# Substitutions in a minibinder against a DUF3303 domain-containing protein

The target is a DUF3303 domain-containing protein from Hyphomicrobiales.

Target sequence: MMLRTHLDAHDGSEAIKSGALQKAIGAFIEKFKPEAAYYTTDNGLRSGLYVFDMKEPSLSVVIAEPFFDLGCKVTLSPCMTAEDLRAGFEATGL

Starting binder sequence: QSRQEVVEEQKRELKALPKEYREQAKEFLRIVSPDDADNYAFKVKAKGDEAGLKLMELIGILMFLTPAENREILAALN

Predicted starting complex, target first:
């Protein structure tokens, strides 16, 4: 799975002062132990992108709510390695 | 929590990292220290160890600090 968060600098600044940013990031990292992390800007917003294993769909609520409470835009999507993509094409027979 | 307390905590936590991860943190800090820093993409190279996870957490916070705050942190790591 891929988690993408988008948050503007102002809302991020408020979340730093309250401690909510540190708590949301810390809780996610500790629980899900992502295998990859990327940090970027996107359309004027600060963005984190994390690749991790999600065992069941109900965890999407556990992940998203702390970030939503900060004012983040949150996206959770399936993602594949190049090997996964190759296997998918083989499975289609195309 | 005051912003200066966050800055001091980041200095402490980053200094505690293994050298390999501290150098990645310094690389990110150089990207975000200019007042006009924008349009960046940064990958954390970590081995799935606890220190690498801590680096991910700390960089996630650094990206929301001001350029001046990040310059102060970078200076403390040099």
């Amino acid at each position: 799975m891929m988690l993408r968060t988008h948050l503007d600098a102002h809302d991020g600044s408020e979340a730093i002062k309250s401690g909510a940013l540190q708590k949301a990031i810390g809780a996610f990292i500790e629980k899900f132990k992502p295998e990859a992390a990327y940090y970027t800007t996107d359309n004027g917003l600060r963005s984190g992108l994390y690749v991790f294993d999600m065992k069941e769909p109900s965890l999407s609520v556990v992940i998203a709510e702390p970030f939503f409470d900060l004012g983040c835009k949150v996206t959770l999507s399936p993602c594949m390695t190049a090997e996964d993509l190759r296997a998918g094409f083989e499975a289609t027979g195309l | 929590q005051s912003r200066q307390e966050v800055v001091e905590e980041q200095k402490r936590e980053l200094k505690a990292l293994p050298k390999e991860y501290r150098e990645q943190a310094k690389e990110f800090l150089r990207i975000v220290s200019p007042d006009d820093a924008d349009n960046y993409a940064f990958k954390v190279k970590a081995k799935g160890d606890e220190a690498g996870l801590k680096l991910m957490e700390l960089i996630g916070i650094l990206m929301f600090l001001t350029p001046a705050e990040n310059r102060e942190i970078l200076a403390a790591l040099n």

Every structure and binding outcome here was predicted by computation, not measured.

## Step 1: Tyr40 to Met and Ile61 to Met

Changing the binder's Tyr40 and Ile61 to Met gave a predicted loss. Tyr40, in the binder's strand, had packed against the target's Tyr39, Thr40 and Thr41. Met40 kept that packing and reached target Arg46, but lost the backbone-to-backbone hydrogen bond with Thr41. In the binder's third helix, Met61 added target Leu21 to its contact with Gln22. Weaker strand pairing may have outweighed the extra packing, and the starting design remained the running best.

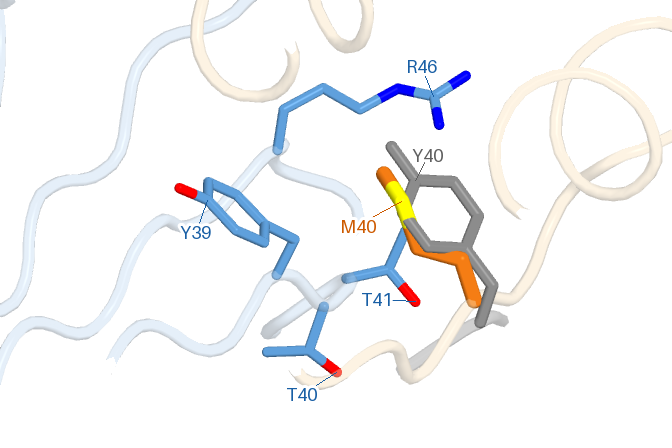
Tyr40 to Met beside target Tyr39, Thr40, Thr41 and Arg46, with the old side chain gray, the new one orange and target residues blue. The close-ups each come from a single predicted structure, whose polar contacts are dashed; only those that persist from model to model count as bonds in the text.

## Step 2: Asp38 to Asn and Met63 to Tyr

With Asp38 changed to Asn and Met63 to Tyr, computed binding went down. Asp38, in a binder loop, had hydrogen-bonded to target Thr41, whereas the uncharged Asn found no lasting partner. Tyr63, in the third helix, made new hydrogen bonds to the backbone of target Thr40 and Thr41, but the binder's Tyr40 stopped packing against target Tyr39 and Thr40. The two binder rings may have competed for space. Neither substitution was kept.

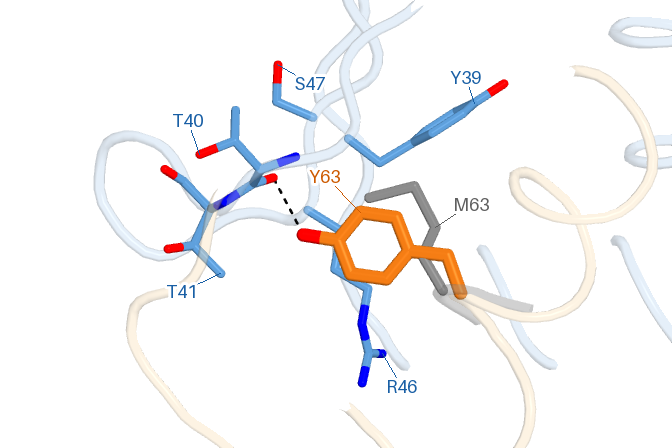
Met63 to Tyr, with target Tyr39, Thr40, Thr41, Arg46 and Ser47.

## Step 3: Gln1 to Pro and Lys43 to Ala

Gln1 to Pro with Lys43 to Ala left computed binding about the same. At the binder's N-terminus, Pro gave up hydrogen bonds to target Lys17 and Gln22 and rested against Gly19. In the strand, Ala43 still touched target Tyr38, suggesting that this contact needed neither a long side chain nor a charge. The running best did not change.

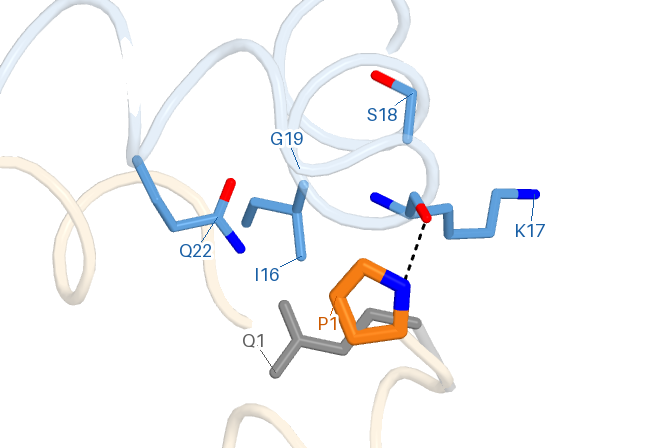
Gln1 to Pro, with target Ile16, Lys17, Ser18, Gly19 and Gln22.

## Step 4: Asn39 to Met and Glu50 to Thr

The design carrying Asn39 to Met and Glu50 to Thr underperformed in silico. The backbone of binder Asn39, just before the strand, had hydrogen-bonded to target Thr41, which Met only grazed. Binder position 50, in the third helix, made no steady contact either way. A hydrophobic side chain may have suited this polar loop poorly, although an indirect effect of Thr50 was also possible. Both were dropped.

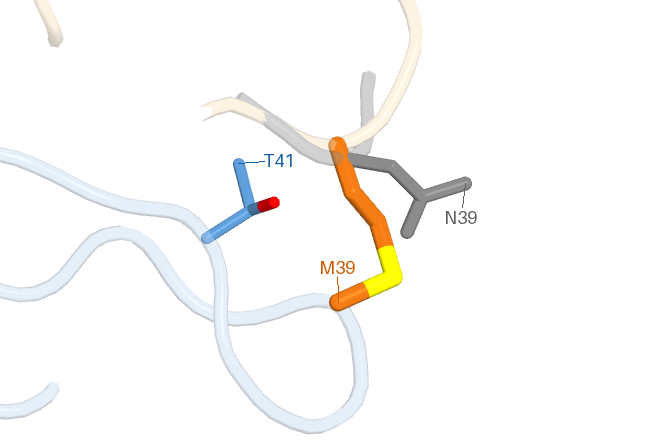
Asn39 to Met, with target Thr41.

## Step 5: Val44 to Phe and Met56 to Phe

Placing Phe at both Val44 and Met56 produced a large predicted loss. Val44, just past the binder's strand, had formed a backbone-to-backbone hydrogen bond with target Ala37. Phe44 lost it while still touching target Tyr39. In the third helix, Phe56 kept the contacts of Met and added target Pro34. The broken backbone pairing was a plausible cause, but the two effects could not be separated. The pair was discarded.

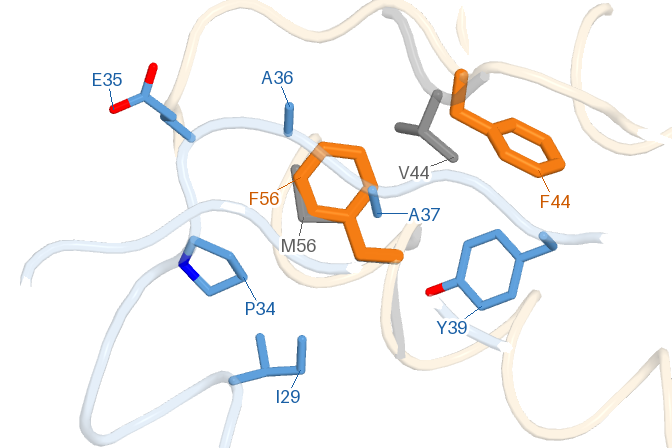
Met56 to Phe and Val44 to Phe, with target Ile29, Pro34, Glu35, Ala36, Ala37 and Tyr39.

## Step 6: Tyr40 to Gln and Phe42 to His

After Tyr40 to Gln and Phe42 to His, the binder was predicted to bind much more weakly. Gln40 lost the ring's packing against the target strand and the backbone pairing with target Thr41, retaining a hydrogen bond to Thr40. His42 preserved the backbone pairing with target Tyr39. Making both strand residues polar probably removed nonpolar surface that supported the interface, and neither change was retained.

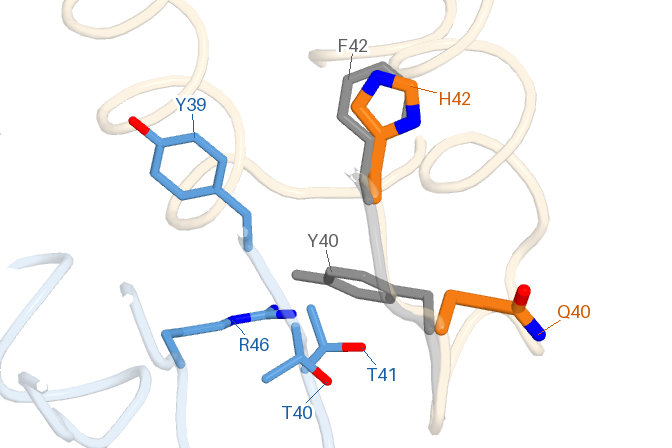
Tyr40 to Gln and Phe42 to His, with target Tyr39, Thr40, Thr41 and Arg46.

## Step 7: Val6 to Tyr and Gly60 to Met

Val6 to Tyr and Gly60 to Met made no appreciable difference in silico. In the binder's first helix, Tyr6 traded packing on target Ile16 for packing and a hydrogen bond with Gln22. Gly60, in the third helix, had hardly reached the target, while Met extended to its Leu21, Ile25 and Phe67. Binder Gln1 lost its backbone bond to target Lys17, so gains and losses may have cancelled. The running best stood.

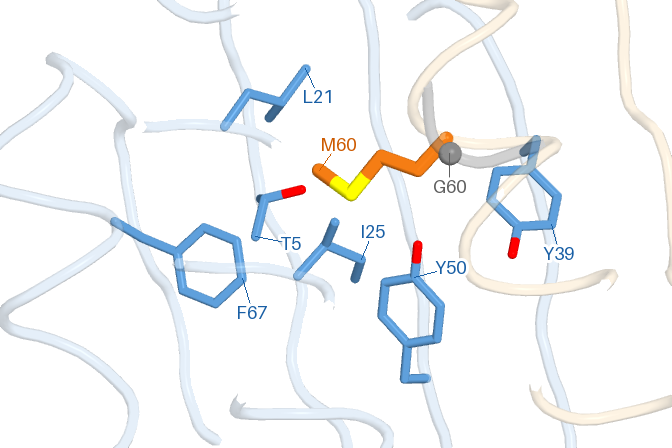
Gly60 to Met, with target Thr5, Leu21, Ile25, Tyr39, Tyr50 and Phe67.

## Step 8: Gly60 to Leu and Met63 to Trp

Computed binding fell sharply with Gly60 to Leu and Met63 to Trp. Leu60 packed against target Ile25 and Tyr39, and Trp63 spread onto target Thr40 and Ser47. As in step 2, however, binder Tyr40 lost its packing on target Tyr39 and Thr40. Binder Asn39 also lost its hydrogen bond to target Thr41. A large ring at position 63 again seemed to crowd the binder's strand, and both substitutions were set aside.

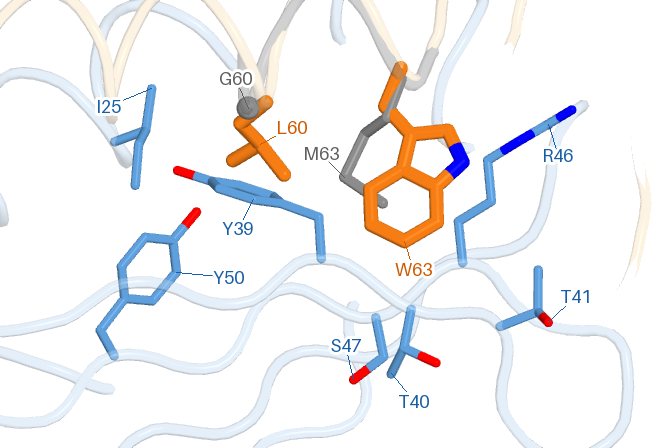
Met63 to Trp and Gly60 to Leu, with target Ile25, Tyr39, Thr40, Thr41, Arg46, Ser47 and Tyr50.

## Step 9: Tyr40 to Leu and Phe64 to Ala

Tyr40 to Leu combined with Phe64 to Ala led to a predicted loss. Leu40 kept the strand pairing and much of the packing. Phe64, at the end of the third helix, had lain against target Leu7, Gly12, Ile16, Leu21 and Arg46, of which Ala reached only Ile16. Emptying this largely hydrophobic site was the likelier cost. Neither substitution went forward.

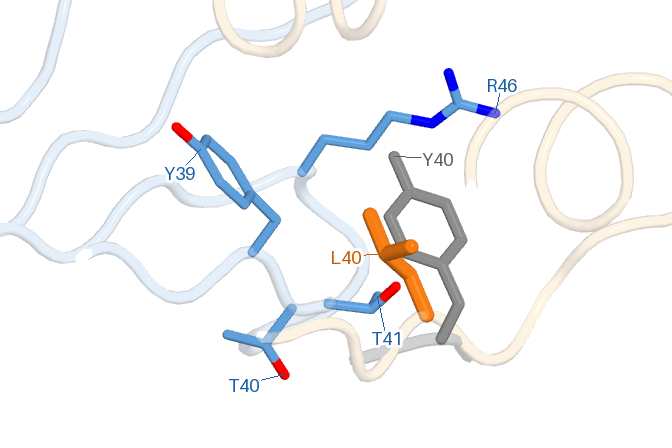
Tyr40 to Leu, with target Tyr39, Thr40, Thr41 and Arg46.

## Step 10: Gln1 to Phe and Leu53 to Val

The binder with Gln1 to Phe and Leu53 to Val was predicted to bind more weakly. Phe1 exchanged the hydrogen bond to target Gln22 for contact with Gly19. In the third helix, the shorter Val53 still met target Ile29 but touched Glu30 instead of Lys33. Binder Glu57 also came close to target Glu30, so repulsion between like charges may have contributed. The starting design stayed in place.

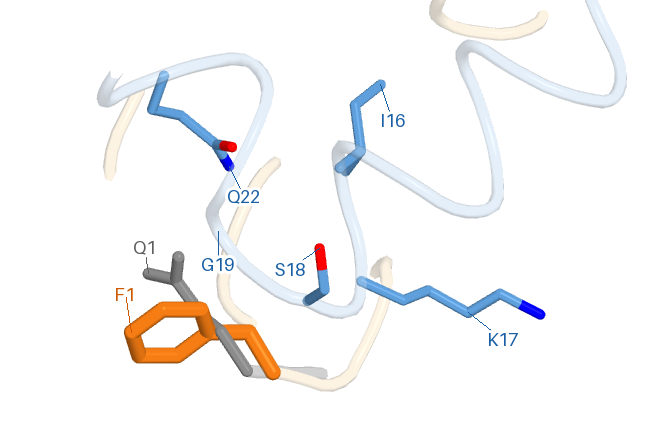
Gln1 to Phe, with target Ile16, Lys17, Ser18, Gly19 and Gln22.

## Step 11: Tyr40 to Lys and Met56 to Glu

A large predicted loss followed Tyr40 to Lys and Met56 to Glu. The complex could not be modelled reliably, so the new contacts were unknown. Both original residues had packed against the target, Met56 on its Ala36 and Ala37. Burying charges at such sites would be expected to be costly, since they must shed water. Both were rejected.

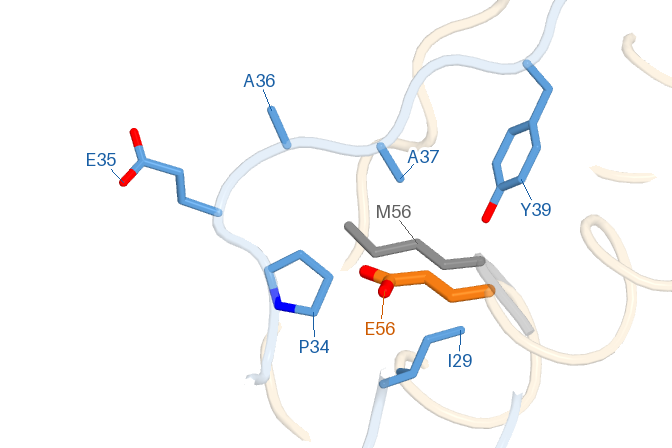
Met56 to Glu, with target Ile29, Pro34, Glu35, Ala36, Ala37 and Tyr39.

## Step 12: Arg3 to Lys and Phe64 to Tyr

Arg3 to Lys together with Phe64 to Tyr gave a predicted gain. In the first helix, Lys3 kept the hydrogen bond to target Ser13 and the packing on Lys17, and added Ile16. Tyr64 let go of Ile16 but stayed against target Leu7, Gly12, Leu21 and Arg46, while binder Val44 gained packing on target Ala37. These conservative changes may have refined the fit, though neither could be credited alone. This design became the running best.

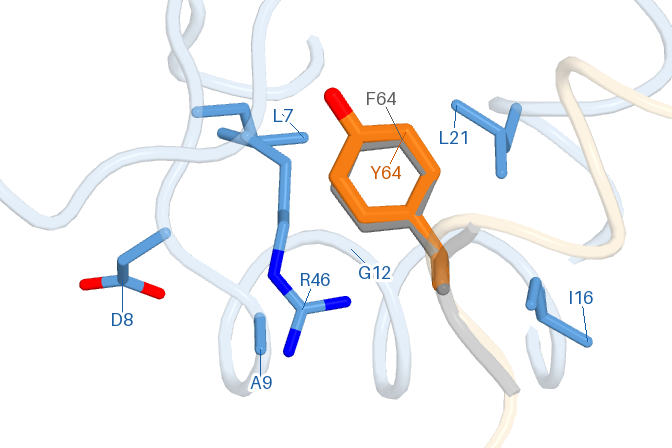
Phe64 to Tyr, with target Leu7, Asp8, Ala9, Gly12, Ile16, Leu21 and Arg46.

## Step 13: Lys3 to Arg and Ile61 to Tyr

Returning Lys3 to Arg while changing Ile61 to Tyr sent computed binding down. Arg3 added a hydrogen bond to the backbone of target Ser13 but no longer touched Ile16. Tyr61 reached target Leu21 and Ile25 and hydrogen-bonded to the backbone of Gln22. Meanwhile, binder Glu57 lost target Ile25 and binder Val44 lost its packing on target Ala37, so the ring may have displaced useful contacts. Lys3 and Ile61 were retained.

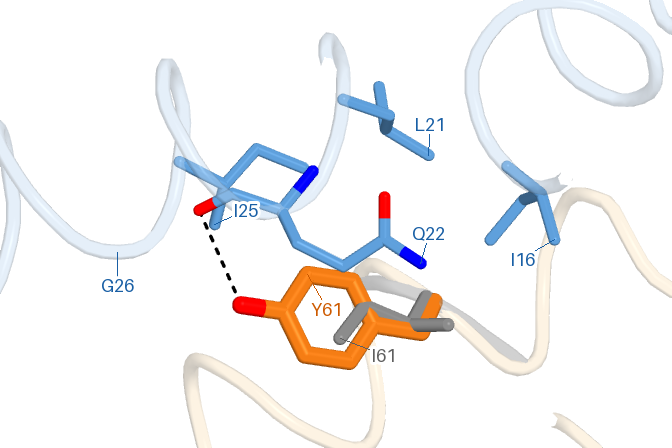
Ile61 to Tyr, with target Ile16, Leu21, Gln22, Ile25 and Gly26.

## Step 14: Val6 to Ser and Met56 to Asn

With Val6 to Ser and Met56 to Asn, the design greatly underperformed the running best in silico. Ser6 scarcely reached target Ile16. Asn56 touched target Ile29 and made a side-chain hydrogen bond to Tyr39, but left Ala36 and Ala37. The new hydrogen bond apparently could not repay the nonpolar packing lost at these binder positions. Neither change was kept.

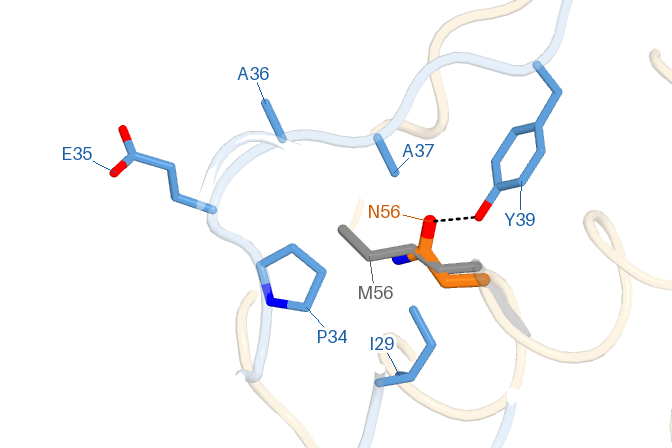
Met56 to Asn, with target Ile29, Pro34, Glu35, Ala36, Ala37 and Tyr39.

## Step 15: Met56 to Tyr and Met63 to Gln

Computed binding was essentially unchanged by Met56 to Tyr and Met63 to Gln. Tyr56 kept target Ala36 and Ala37, added Ile29 and Pro34, and hydrogen-bonded to the backbone of Glu35. Gln63 gave up packing on target Arg46 and Ser47 but hydrogen-bonded to the Ser47 backbone. Position 56 could thus accommodate a ring, which pointed toward Phe44 as the main problem in step 5. The running best remained that of step 12.

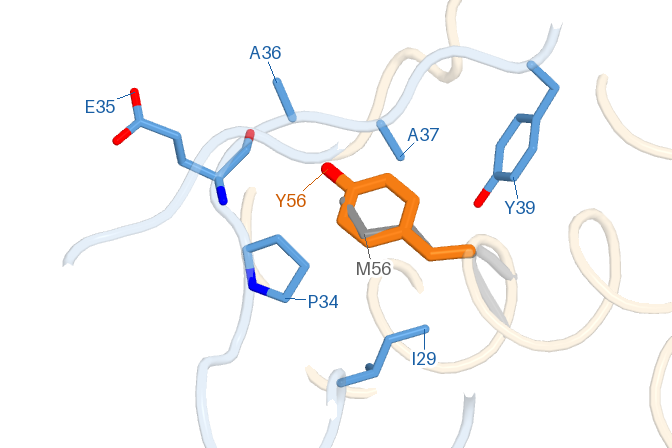
Met56 to Tyr, with target Ile29, Pro34, Glu35, Ala36, Ala37 and Tyr39.

## Step 16: Gln1 to Lys and Ile61 to Met

A predicted loss came with Gln1 to Lys and Ile61 to Met. Lys1 kept the backbone bond to target Lys17, and Met61 again added target Leu21, while binder Val44 stopped packing on target Ala37. The contacts explained little, though branched Ile may have fitted the target helix better than flexible Met. Both substitutions were dropped.

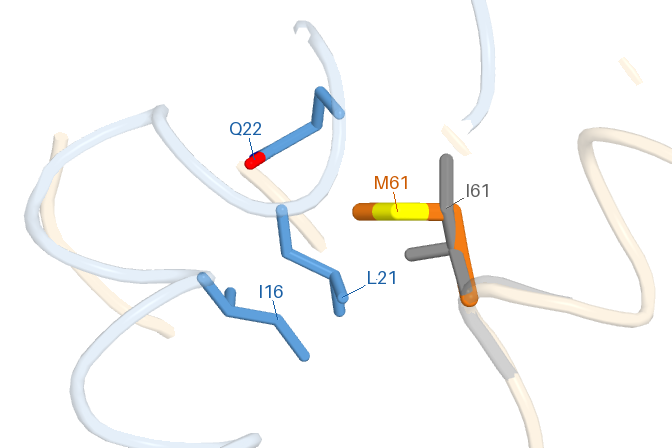
Ile61 to Met, with target Ile16, Leu21 and Gln22.

## Step 17: Phe42 to Leu and Leu65 to Gly

Phe42 to Leu plus Leu65 to Gly underperformed in silico. Leu42 maintained the backbone pairing with target Tyr39. Leu65, in the loop after the third helix, had packed against target Ile16, which Gly hardly touched. Binder Gln1 also lost its backbone bond to target Lys17. Uncovering Ile16 and loosening the loop may both have mattered, and the running best was unchanged.

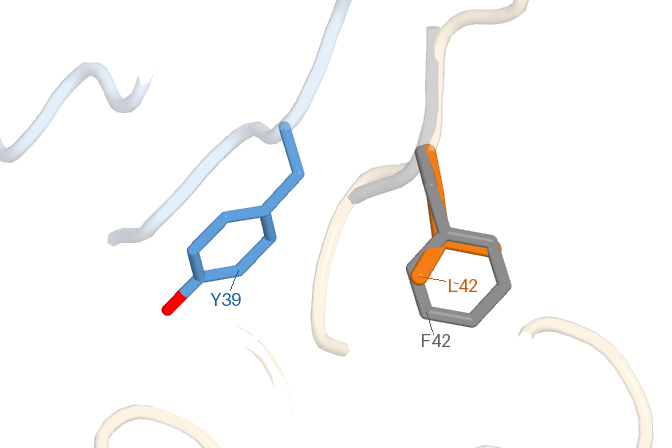
Phe42 to Leu, with target Tyr39.

## Step 18: Leu53 to Phe and Met63 to Leu

With Leu53 to Phe and Met63 to Leu, the binder was predicted to bind more tightly. Phe53 presented a broader surface to the same target residues, Ile29 and Lys33. Leu63 left target Ser47 but kept Tyr39 and Arg46. Binder Ala41, Glu57 and Ile61 gained packing on target Thr40, Ile29 and Leu21, respectively. Binder Tyr40 lost its contact with target Tyr39 and its hydrogen bond to Thr40, and binder Met56 left target Ala36. The helix may have settled more snugly overall, and both substitutions were carried forward.

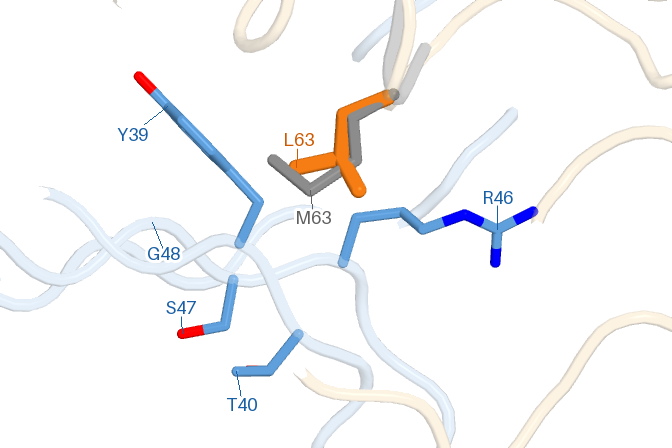
Met63 to Leu, with target Tyr39, Thr40, Arg46, Ser47 and Gly48.

## The final design

The best design overall came from step 18 and combined Arg3 to Lys, Leu53 to Phe, Met63 to Leu and Phe64 to Tyr. It far outperformed the starting design in silico, and its interface was predicted with confidence.

Final binder sequence: QSKQEVVEEQKRELKALPKEYREQAKEFLRIVSPDDADNYAFKVKAKGDEAGFKLMELIGILLYLTPAENREILAALN

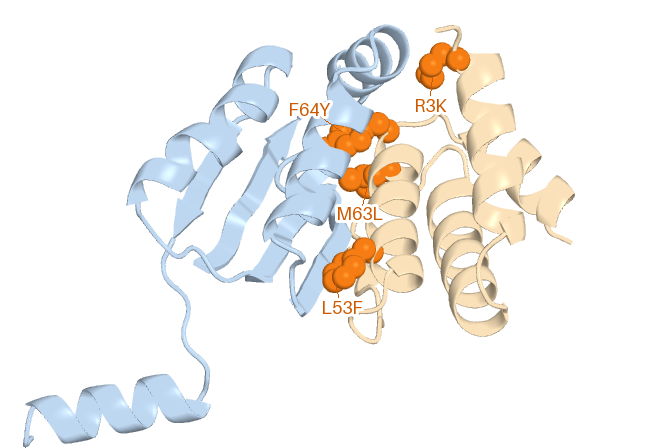
The final complex, with the target pale blue, the binder pale orange and the side chains that differ from the start as orange spheres.

## What this target wants from a binder

Because substitutions came in pairs, preferences at single positions remained inferences. The predictions favored a binder whose Tyr40, Phe42 and Val44 paired backbones with the target strand at Thr41, Tyr39 and Ala37, with binder Asp38 and Asn39 hydrogen-bonding to target Thr41. Every design that replaced Tyr40 showed a predicted loss.

Along the binder's third helix, they favored Phe53 against target Ile29 and Lys33, Met56 or a similarly substantial residue over Ala37, Ile61 against Leu21 and Gln22, and a compact Leu63 between Tyr39 and Arg46. Position 64 called for an aromatic ring near target Leu7 and Leu21, and in the final model its Tyr also hydrogen-bonded to the Arg46 backbone. Binder Lys3, Val6 and Leu65 covered target Ile16, while positions 1 and 43 appeared more tolerant.

The predictions disfavored polar or charged replacements for Tyr40, small polar or charged residues at position 56, large rings at 44, 61 and 63, and trimming 64 or 65. Added contacts often failed to raise computed binding, especially when the strand's existing contacts were disturbed.